# Side-chain swaps in a nanobody against an Acidobacteriota protein

The target is a twin-arginine translocation signal domain-containing protein from Acidobacteriota.

Target sequence: MNRRNYLKTMAVAGAATAAVGEAAGAPPIQLHVDLDVEAAKEKELVSNFQTIFKPTISKQPGFVEVKLMKLRKAMKGSAPANTSYRLLISFQTEEQRVTWVATADHQRVWPSIEKNLKGDKFSAVLFDLA

Starting nanobody, numbered sequentially along the chain: EVQLVESGGGLVQPGGSLTLSCAASGFTFKRYVMAWYRQAPGKKRELVAYILIDGSANYMDSVKGRFTISRDNAKNSVYLQMNSLRAEDTAVYYCAKFEGFGNPGSESYYDYWGQGTLVTVSS

Modelled complex:
């Protein structure tokens, strides 16, 4: 558990957003989740994303976008470890994204993605849009 | 700073009851899943129950029907009512805050933990 780093990350992201923010409100945030998908389950993953996960998350307050992307190749350097797909999730605010994850809807639909992975390890990073 | 302060632990006889409380501060409590974990001596910390923001709850099998997790968003508090206590329930009980990513059933997704409150079930 990395409590101190999480708090520092949130505080820095908030400060950076405020320093760069436009008059039209703060830019949205993006969560990038690296998925290690079992090759035999790729079609199921894509189908579940389109028919179960995406319709549900798209109705949530503050939702901006969601994309499931297949890694094509590393252009420079090494590809992220244990990554065959990336799930991009964008909300207007981090508080709205956190609320989404705490809902019964998320509890119901997240397994439709998670069950297609080789293990239970995720690599995820949160970005502010500059 | 996020703080979680547990209370209500103590010594109780088998078959007895206790209510644990966790007072939370430093975050928007109503937006987060909250959980109770426990750790018996020499064992790994294990999930007891977690509660979603709408009040729906999940329990480990061995406590279903005996324990009830609840939350009071106005008081920023989460509770664990423990009934029909058994010797195997003896442990330090921890309140935990979900970080907002992943599966609330997995310990690795909780970023803040209280100091714990000891529950001892003994004759």
């Amino acid at each position: 558990m990395n409590r101190r780093n999480y708090l520092k990350t949130m505080a820095v992201a908030g400060a950076a957003t405020a320093a760069v923010g436009e008059a039209a409100g703060a830019p949205p945030i993006q969560l990038h989740v690296d998925l290690d998908v079992e090759a035999a389950k790729e079609k199921e993953l894509v189908s579940n994303f389109q028919t179960i996960f995406k319709p549900t998350i798209s109705k949530q307050p503050g939702f901006v976008e969601v994309k499931l992307m297949k890694l094509r190749k590393a252009m420079k350097g090494s590809a992220p470890a244990n990554t065959s797909y990336r799930l991009l999730i964008s909300f207007q605010t981090e508080e709205q994204r956190v609320t989404w994850v705490a809902t019964a809807d998320h509890q119901r639909v997240w397994p439709s993605i998670e069950k297609n992975l080789k293990g239970d390890k995720f690599s995820a990073v949160l970005f502010d849009l500059a | 700073e996020v703080q979680l302060v547990e209370s209500g632990g103590g010594l109780v006889q088998p078959g007895g009851s206790l209510t644990l409380s966790c007072a939370a501060s430093g975050f928007t409590f109503k937006r987060y899943v909250m959980a109770w974990y426990r750790q018996a001596p020499g064992k790994k910390r294990e999930l007891v129950a977690y509660i979603l923001i709408d009040g729906s709850a999940n329990y480990m099998d061995s406590v279903k029907g005996r324990f009830t997790i609840s939350r009071d968003n106005a008081k920023n508090s989460v509770y664990l009512q423990m009934n029909s206590l058994r010797a195997e329930d003896t442990a330090v009980y921890y309140c935990a805050k979900f970080e907002g990513f992943g599966n609330p059933g997995s310990e690795s997704y909780y970023d803040y933990w209280g100091q714990g409150t000891l529950v001892t079930v003994s004759s």

All structures here are modeled, and all binding effects are predicted from them rather than measured.

## R31E

With R31E, the binder is predicted to bind far less tightly than the starting design, which remains the incumbent. In CDR1, R31 lies against target E95, forms a salt bridge with it and hydrogen-bonds to target T99. The mutant cannot be placed reliably, plausibly because glutamate puts one negative charge beside another.

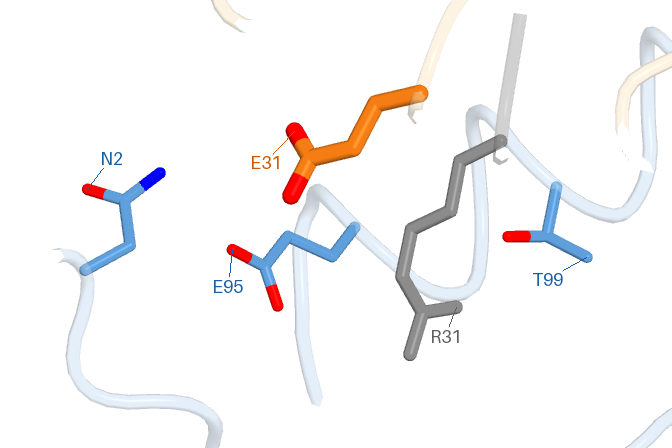
Binder swap R31E, with the old side chain gray, the new one orange, and target N2, E95 and T99 blue. Only one of the repeated predictions is pictured each time, with dashes for its possible hydrogen bonds; the description keeps to bonds found in a majority of the models.

## G100D

Modeled next is G100D in CDR3, and it appears to impair binding. Aspartate keeps glycine's backbone hydrogen bond to target R97 and adds contact with target V98, but sits near the like charge of target E94. The pose shifts: CDR3 gains contacts with target W110 and E114, while binder R31 loses its packing against target E95 and binder I53 its backbone bond to target A102. Both charge and bulk may contribute.

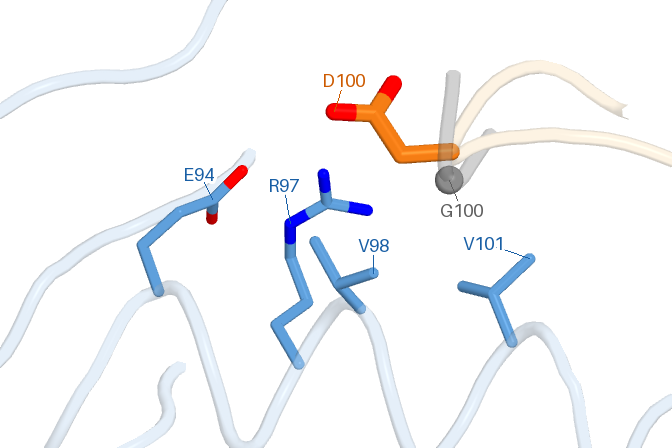
Binder swap G100D beside target E94, R97, V98 and V101.

## R31N, F101N and D111W

After R31N, F101N and D111W, the predicted hold is far looser than the incumbent's, and no dependable pose emerges. The swaps remove the CDR1 salt bridge and the CDR3 ring that rests on target L31, V33, F122 and A124; binder D111 only grazes target R3. Asparagine seems a poor match for that hydrophobic patch, though the three effects cannot be separated.

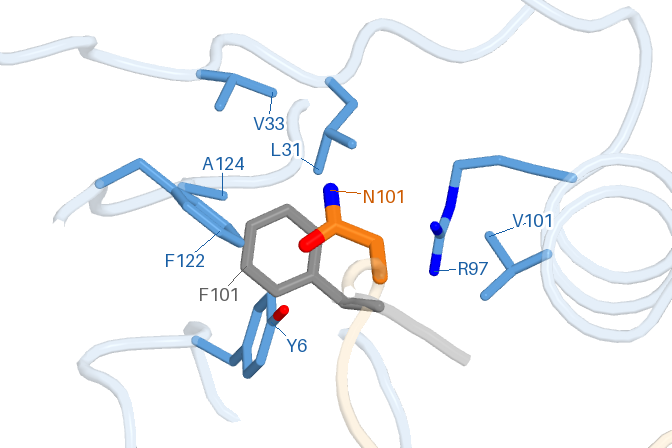
Binder swap F101N among target residues including L31, V33, F122 and A124.

## G105R

With G105R, the binder is expected to bind more tightly, and this mutant becomes the incumbent. Neither glycine nor arginine at this CDR3 position touches the target consistently, so the contacts do not explain the gain.

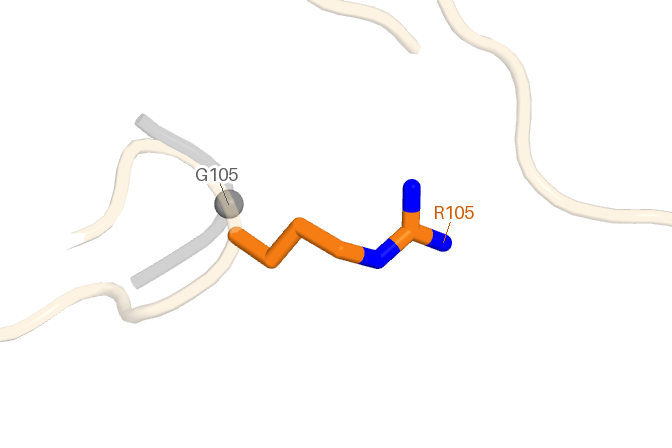
Binder swap G105R, with no target residue near enough to draw.

## Y32F, S56K and G100V

Y32F, S56K and G100V, modeled together, appear to impair binding severely and leave the pose uncertain. In the incumbent, Y32 leans on target V98, S56 has no regular partner, and the G100 backbone bonds to target R97. A branched valine may fit badly where glycine sits, but the lost hydroxyl or the added lysine could also matter.

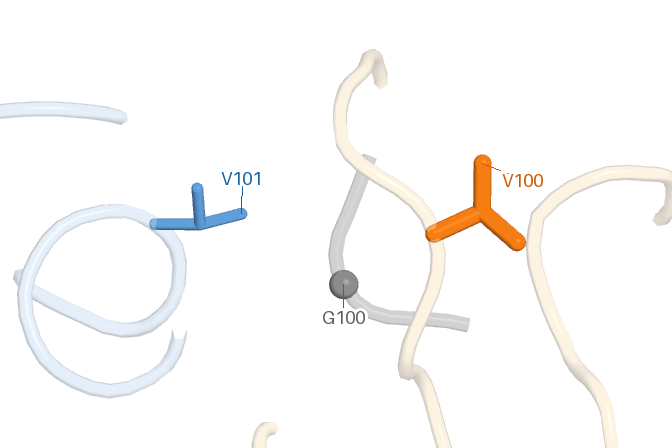
Binder swap G100V next to target V101.

## Y50T, L52I and S56D

After the CDR2 swaps Y50T, L52I and S56D, the binder is predicted to hold on much more loosely than the incumbent. Binder Y50 and L52 both reach target Q107, the tyrosine with a hydrogen bond, and neither replacement does. I52 still meets target A104, which D56 merely brushes, and binder I53 loses its backbone bond to target A102. The loop as a whole seems less well seated.

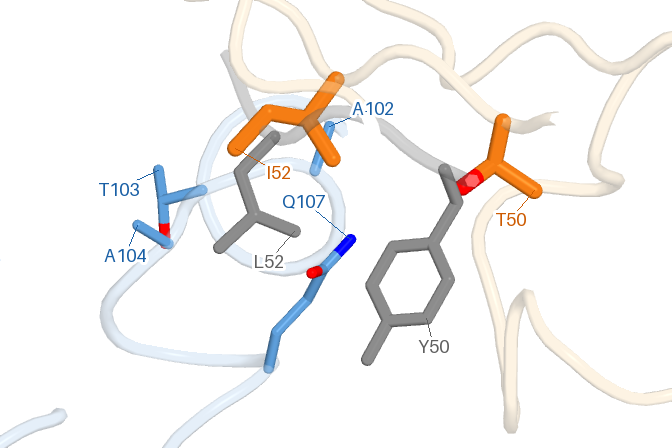
Binder swaps L52I and Y50T facing target A102, T103, A104 and Q107.

## R31Y, V33I and N103G

With R31Y, V33I and N103G, computed binding is much weaker. Tyrosine still lies against target E95 but lacks arginine's salt bridge and its bond to target T99. Isoleucine, like valine, touches target A102. Glycine gives up the hydrogen bond from binder N103 to target E114, and binder I53 again loses its backbone bond. These polar losses probably outweigh new packing between binder P104 and target Q107.

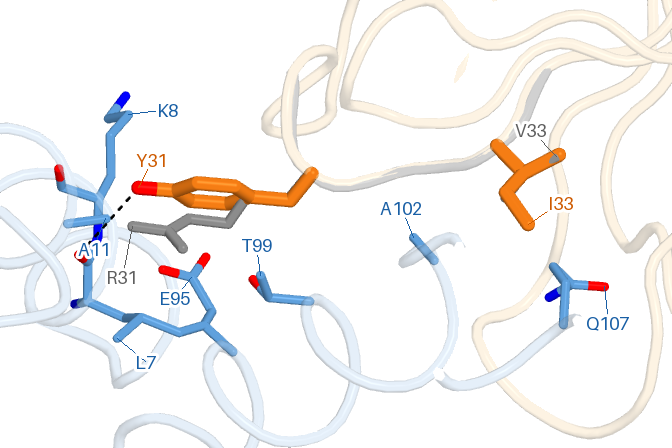
Binder swaps R31Y and V33I near target E95, T99, A102 and Q107, with the old binder laid onto the new pose.

## P104A

In the model, P104A in CDR3 enhances binding, and it joins G105R in the incumbent. Proline only skims target Q107, whereas alanine settles against it and makes a backbone hydrogen bond, as binder G102 now does too. Removing proline frees an amide and relaxes the backbone, which may let the loop fit around the glutamine. The gain comes even though binder Y50 loses its contacts with that same residue.

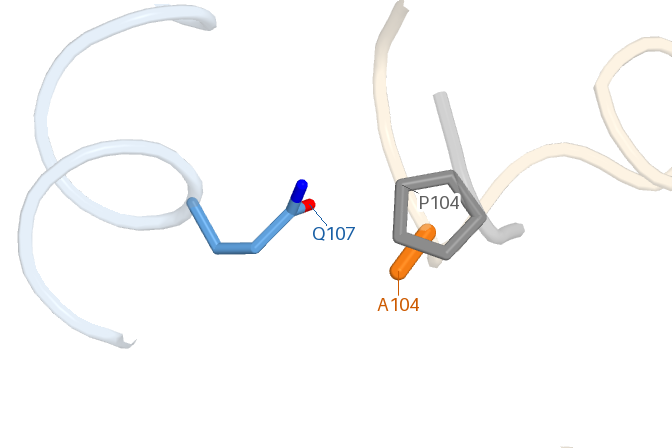
Binder swap P104A beside target Q107.

## F101W, G102I and Y109G

After F101W, G102I and Y109G, the expected grip is far looser than the incumbent's, with no convincing pose. Three CDR3 contact points change at once: F101 on the hydrophobic patch, G102 at target Q107, and Y109, which lies against target F122 and hydrogen-bonds to target E114. The first two swaps may crowd the interface, while the third removes a side chain altogether.

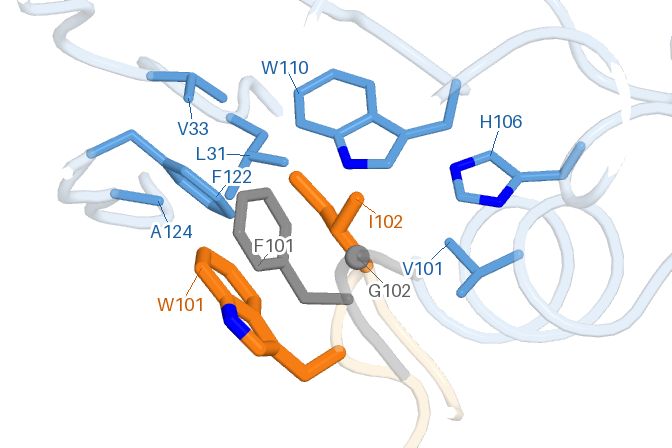
Binder swaps F101W and G102I among target residues including L31, V33, W110 and F122.

## N103S

With N103S, the binder is predicted to bind about as tightly, so the incumbent stays. Asparagine's hydrogen bond to target E114 gives way to glancing contacts between serine and target Q107, W110 and E114. That particular bond therefore seems dispensable.

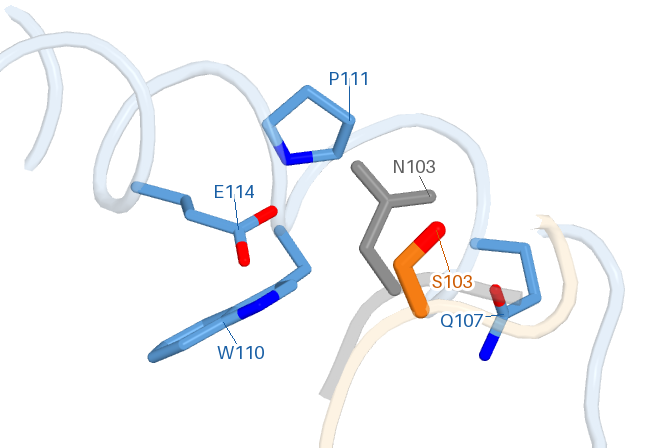
Binder swap N103S near target Q107, W110, P111 and E114.

## T28D, V33I and N103S

The modeled combination of T28D, V33I and N103S appears to enhance binding, and all three enter the incumbent. Binder position 28 has no lasting contact before or after, and S103 again touches only lightly. Binder I33, one carbon larger than valine, keeps target A102 and now reaches target Q107. That is a plausible source of the gain, although no mutant isolates it. Binder R31, meanwhile, loses its salt bridge to target E95.

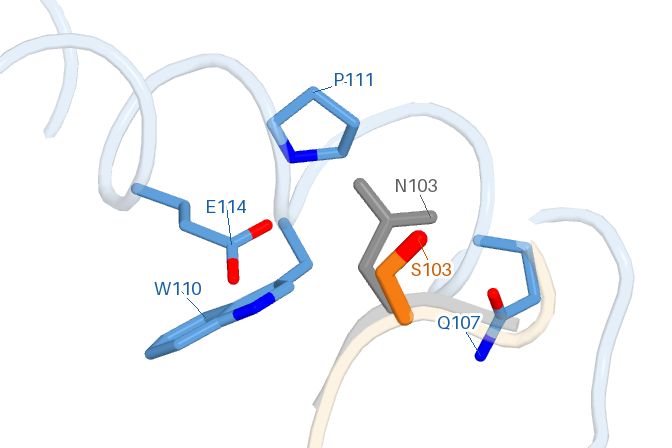
Binder swap N103S in the triple mutant, with target Q107, W110, P111 and E114.

## R31Y

After R31Y alone, the binder is expected to hold on more loosely than the incumbent. Both side chains lie along target E95, but tyrosine hydrogen-bonds to that glutamate, whereas arginine bonds to target T99. The T99 bond may matter, and a positive charge may suit this spot even without a steady salt bridge.

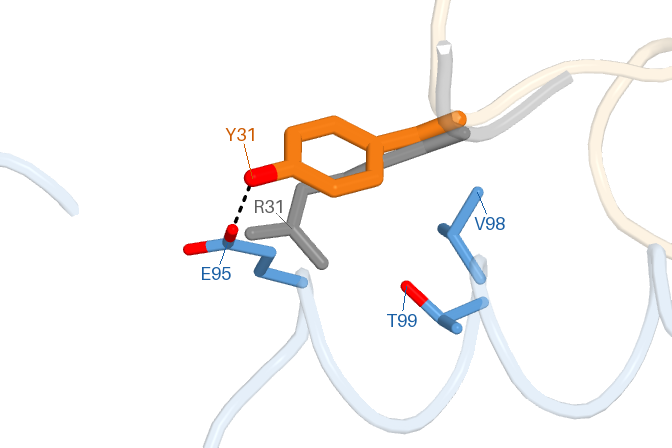
Binder swap R31Y beside target E95, V98 and T99.

## F98G, E107D and Y109D

With F98G, E107D and Y109D, predicted binding weakens. Binder position 107 has no stable partner either way, but the other swaps take F98 off target V101 and Y109 off target F122 and E114. Target Q107 also loses its packing with binder I33 and its bonds to the backbone of binder G102 and A104. One or both rings may thus help to position the loop.

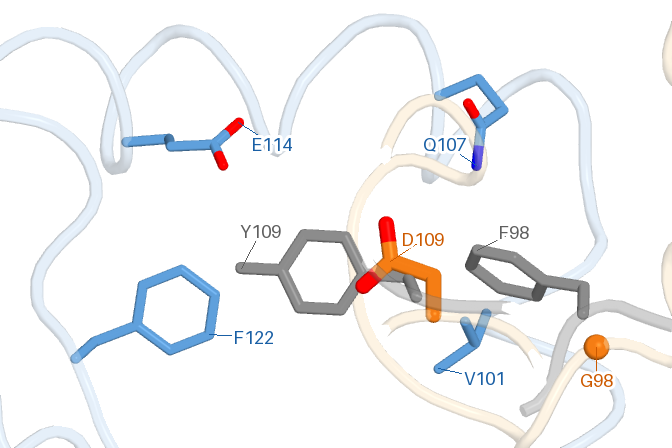
Binder swaps Y109D and F98G with target V101, Q107, E114 and F122.

## R31N, G102M and A104N

Modeling R31N, G102M and A104N suggests badly impaired binding and gives no trustworthy pose. In the incumbent, G102 and A104 offer their backbones to target Q107, and larger side chains could obstruct that close approach. Asparagine may also be too short to replace binder R31 at target E95 and T99.

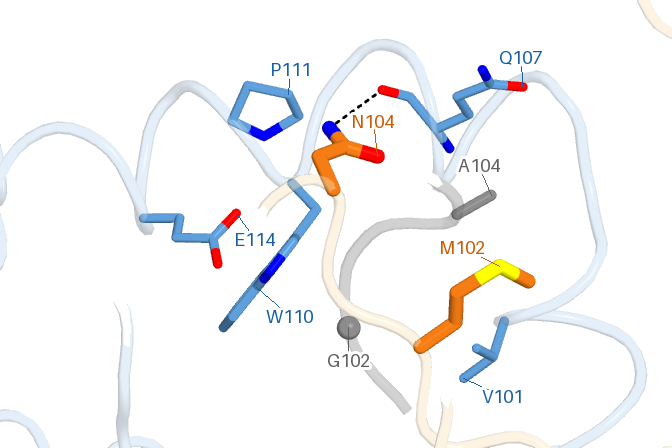
Binder swaps G102M and A104N near target V101, Q107, W110, P111 and E114.

## I33R, I53T and F101M

After I33R, I53T and F101M, the computed hold is far looser than the incumbent's, and the placement is unresolved. Both binder isoleucines rest on target A102, a small nonpolar surface unlikely to favor charged or polar replacements. Methionine remains hydrophobic but lacks the flat ring that binder F101 sets against the target's strands. Any of the three could be responsible.

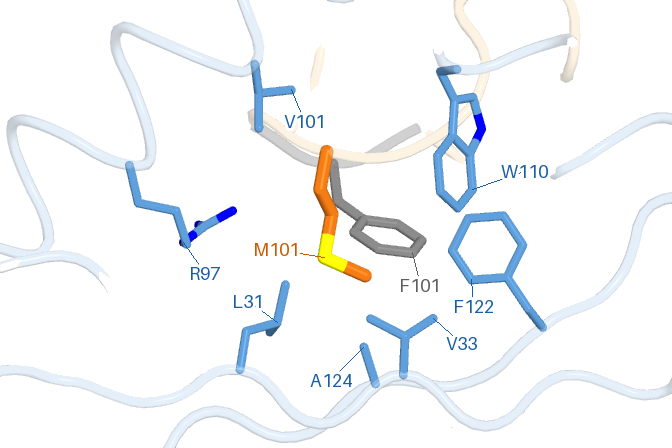
Binder swap F101M among target residues including L31, V33, F122 and A124.

## A57T

With A57T, the binder is predicted to bind about as tightly, and the swap is not carried forward. This CDR2 position makes no persistent target contact with either side chain, which fits the lack of effect.

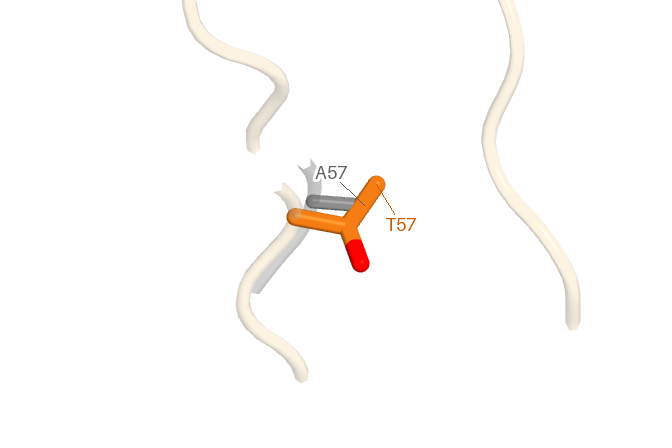
Binder swap A57T, with no target residue close enough to show.

## I33T, L52Y and F98W

Modeled together, I33T, L52Y and F98W appear to impair binding greatly, and no reliable pose is found. The incumbent sets I33 against target A102 and Q107, L52 against target A104, and F98 against target V101. Threonine offers less nonpolar surface, while tyrosine and tryptophan may be too bulky for these close contacts.

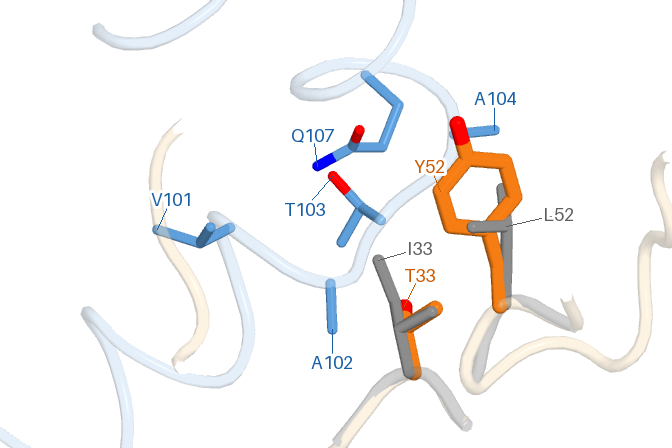
Binder swaps L52Y and I33T, laid onto the earlier design's pose, with target V101, A102, T103, A104 and Q107.

## G100Q

After G100Q, the binder is predicted to hold on more loosely than the incumbent. Glutamine keeps the backbone bond to target R97, hydrogen-bonds to the backbone of target V98 and touches target V98 and V101, so the contacts alone do not explain the loss. Since aspartate also fares worse, the loop may depend on glycine's small size or backbone freedom.

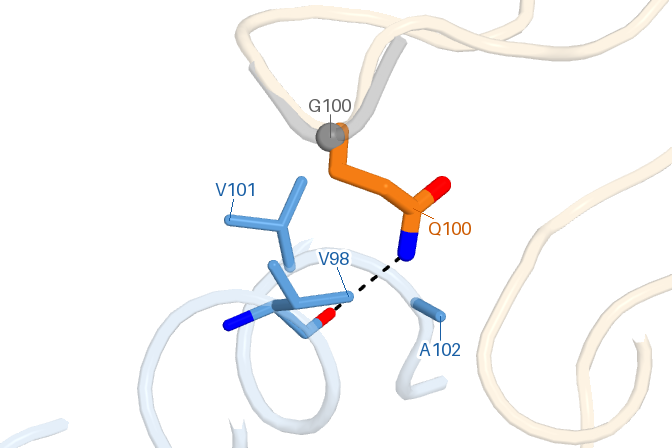
Binder swap G100Q beside target V98, V101 and A102.

## The final design: T28D, V33I, N103S, P104A and G105R

The best design carries these five swaps. It is predicted to bind far better than the starting nanobody, and its interface is modeled with confidence.

Final sequence: EVQLVESGGGLVQPGGSLTLSCAASGFDFKRYIMAWYRQAPGKKRELVAYILIDGSANYMDSVKGRFTISRDNAKNSVYLQMNSLRAEDTAVYYCAKFEGFGSARSESYYDYWGQGTLVTVSS

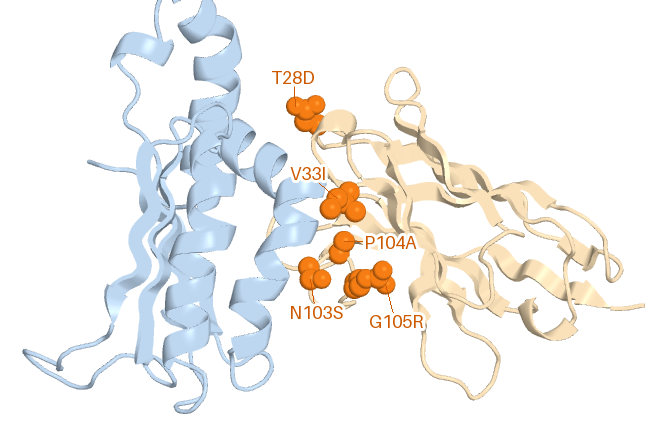
The final complex, with the target pale blue, the binder pale orange and the side chains that differ from the start as orange spheres.

## What this target wants

The predictions favor an aromatic CDR3: F101 on the patch formed by target L31, V33, F122 and A124, F98 on target V101, and Y109 at target F122 and E114. Every mutant that changes one of these rings fares worse, though always with other swaps alongside. Within the same loop they favor small residues whose backbones can hydrogen-bond, namely binder G100 to target R97, and binder G102 and A104 to target Q107.

In the other loops, the favored design has arginine at 31 for target E95 and T99, tyrosine at 32 for target V98, and medium aliphatic side chains at 33, 52 and 53 for target A102 and A104. Binder position 57 tolerates threonine and 103 tolerates serine, while arginine at 105 helps for reasons the contacts do not reveal.

The predictions argue against glutamate or tyrosine at binder 31, replacing glycine at 100, and keeping proline at 104. Less certainly, they also disfavor removing the CDR3 rings or adding much bulk around target Q107.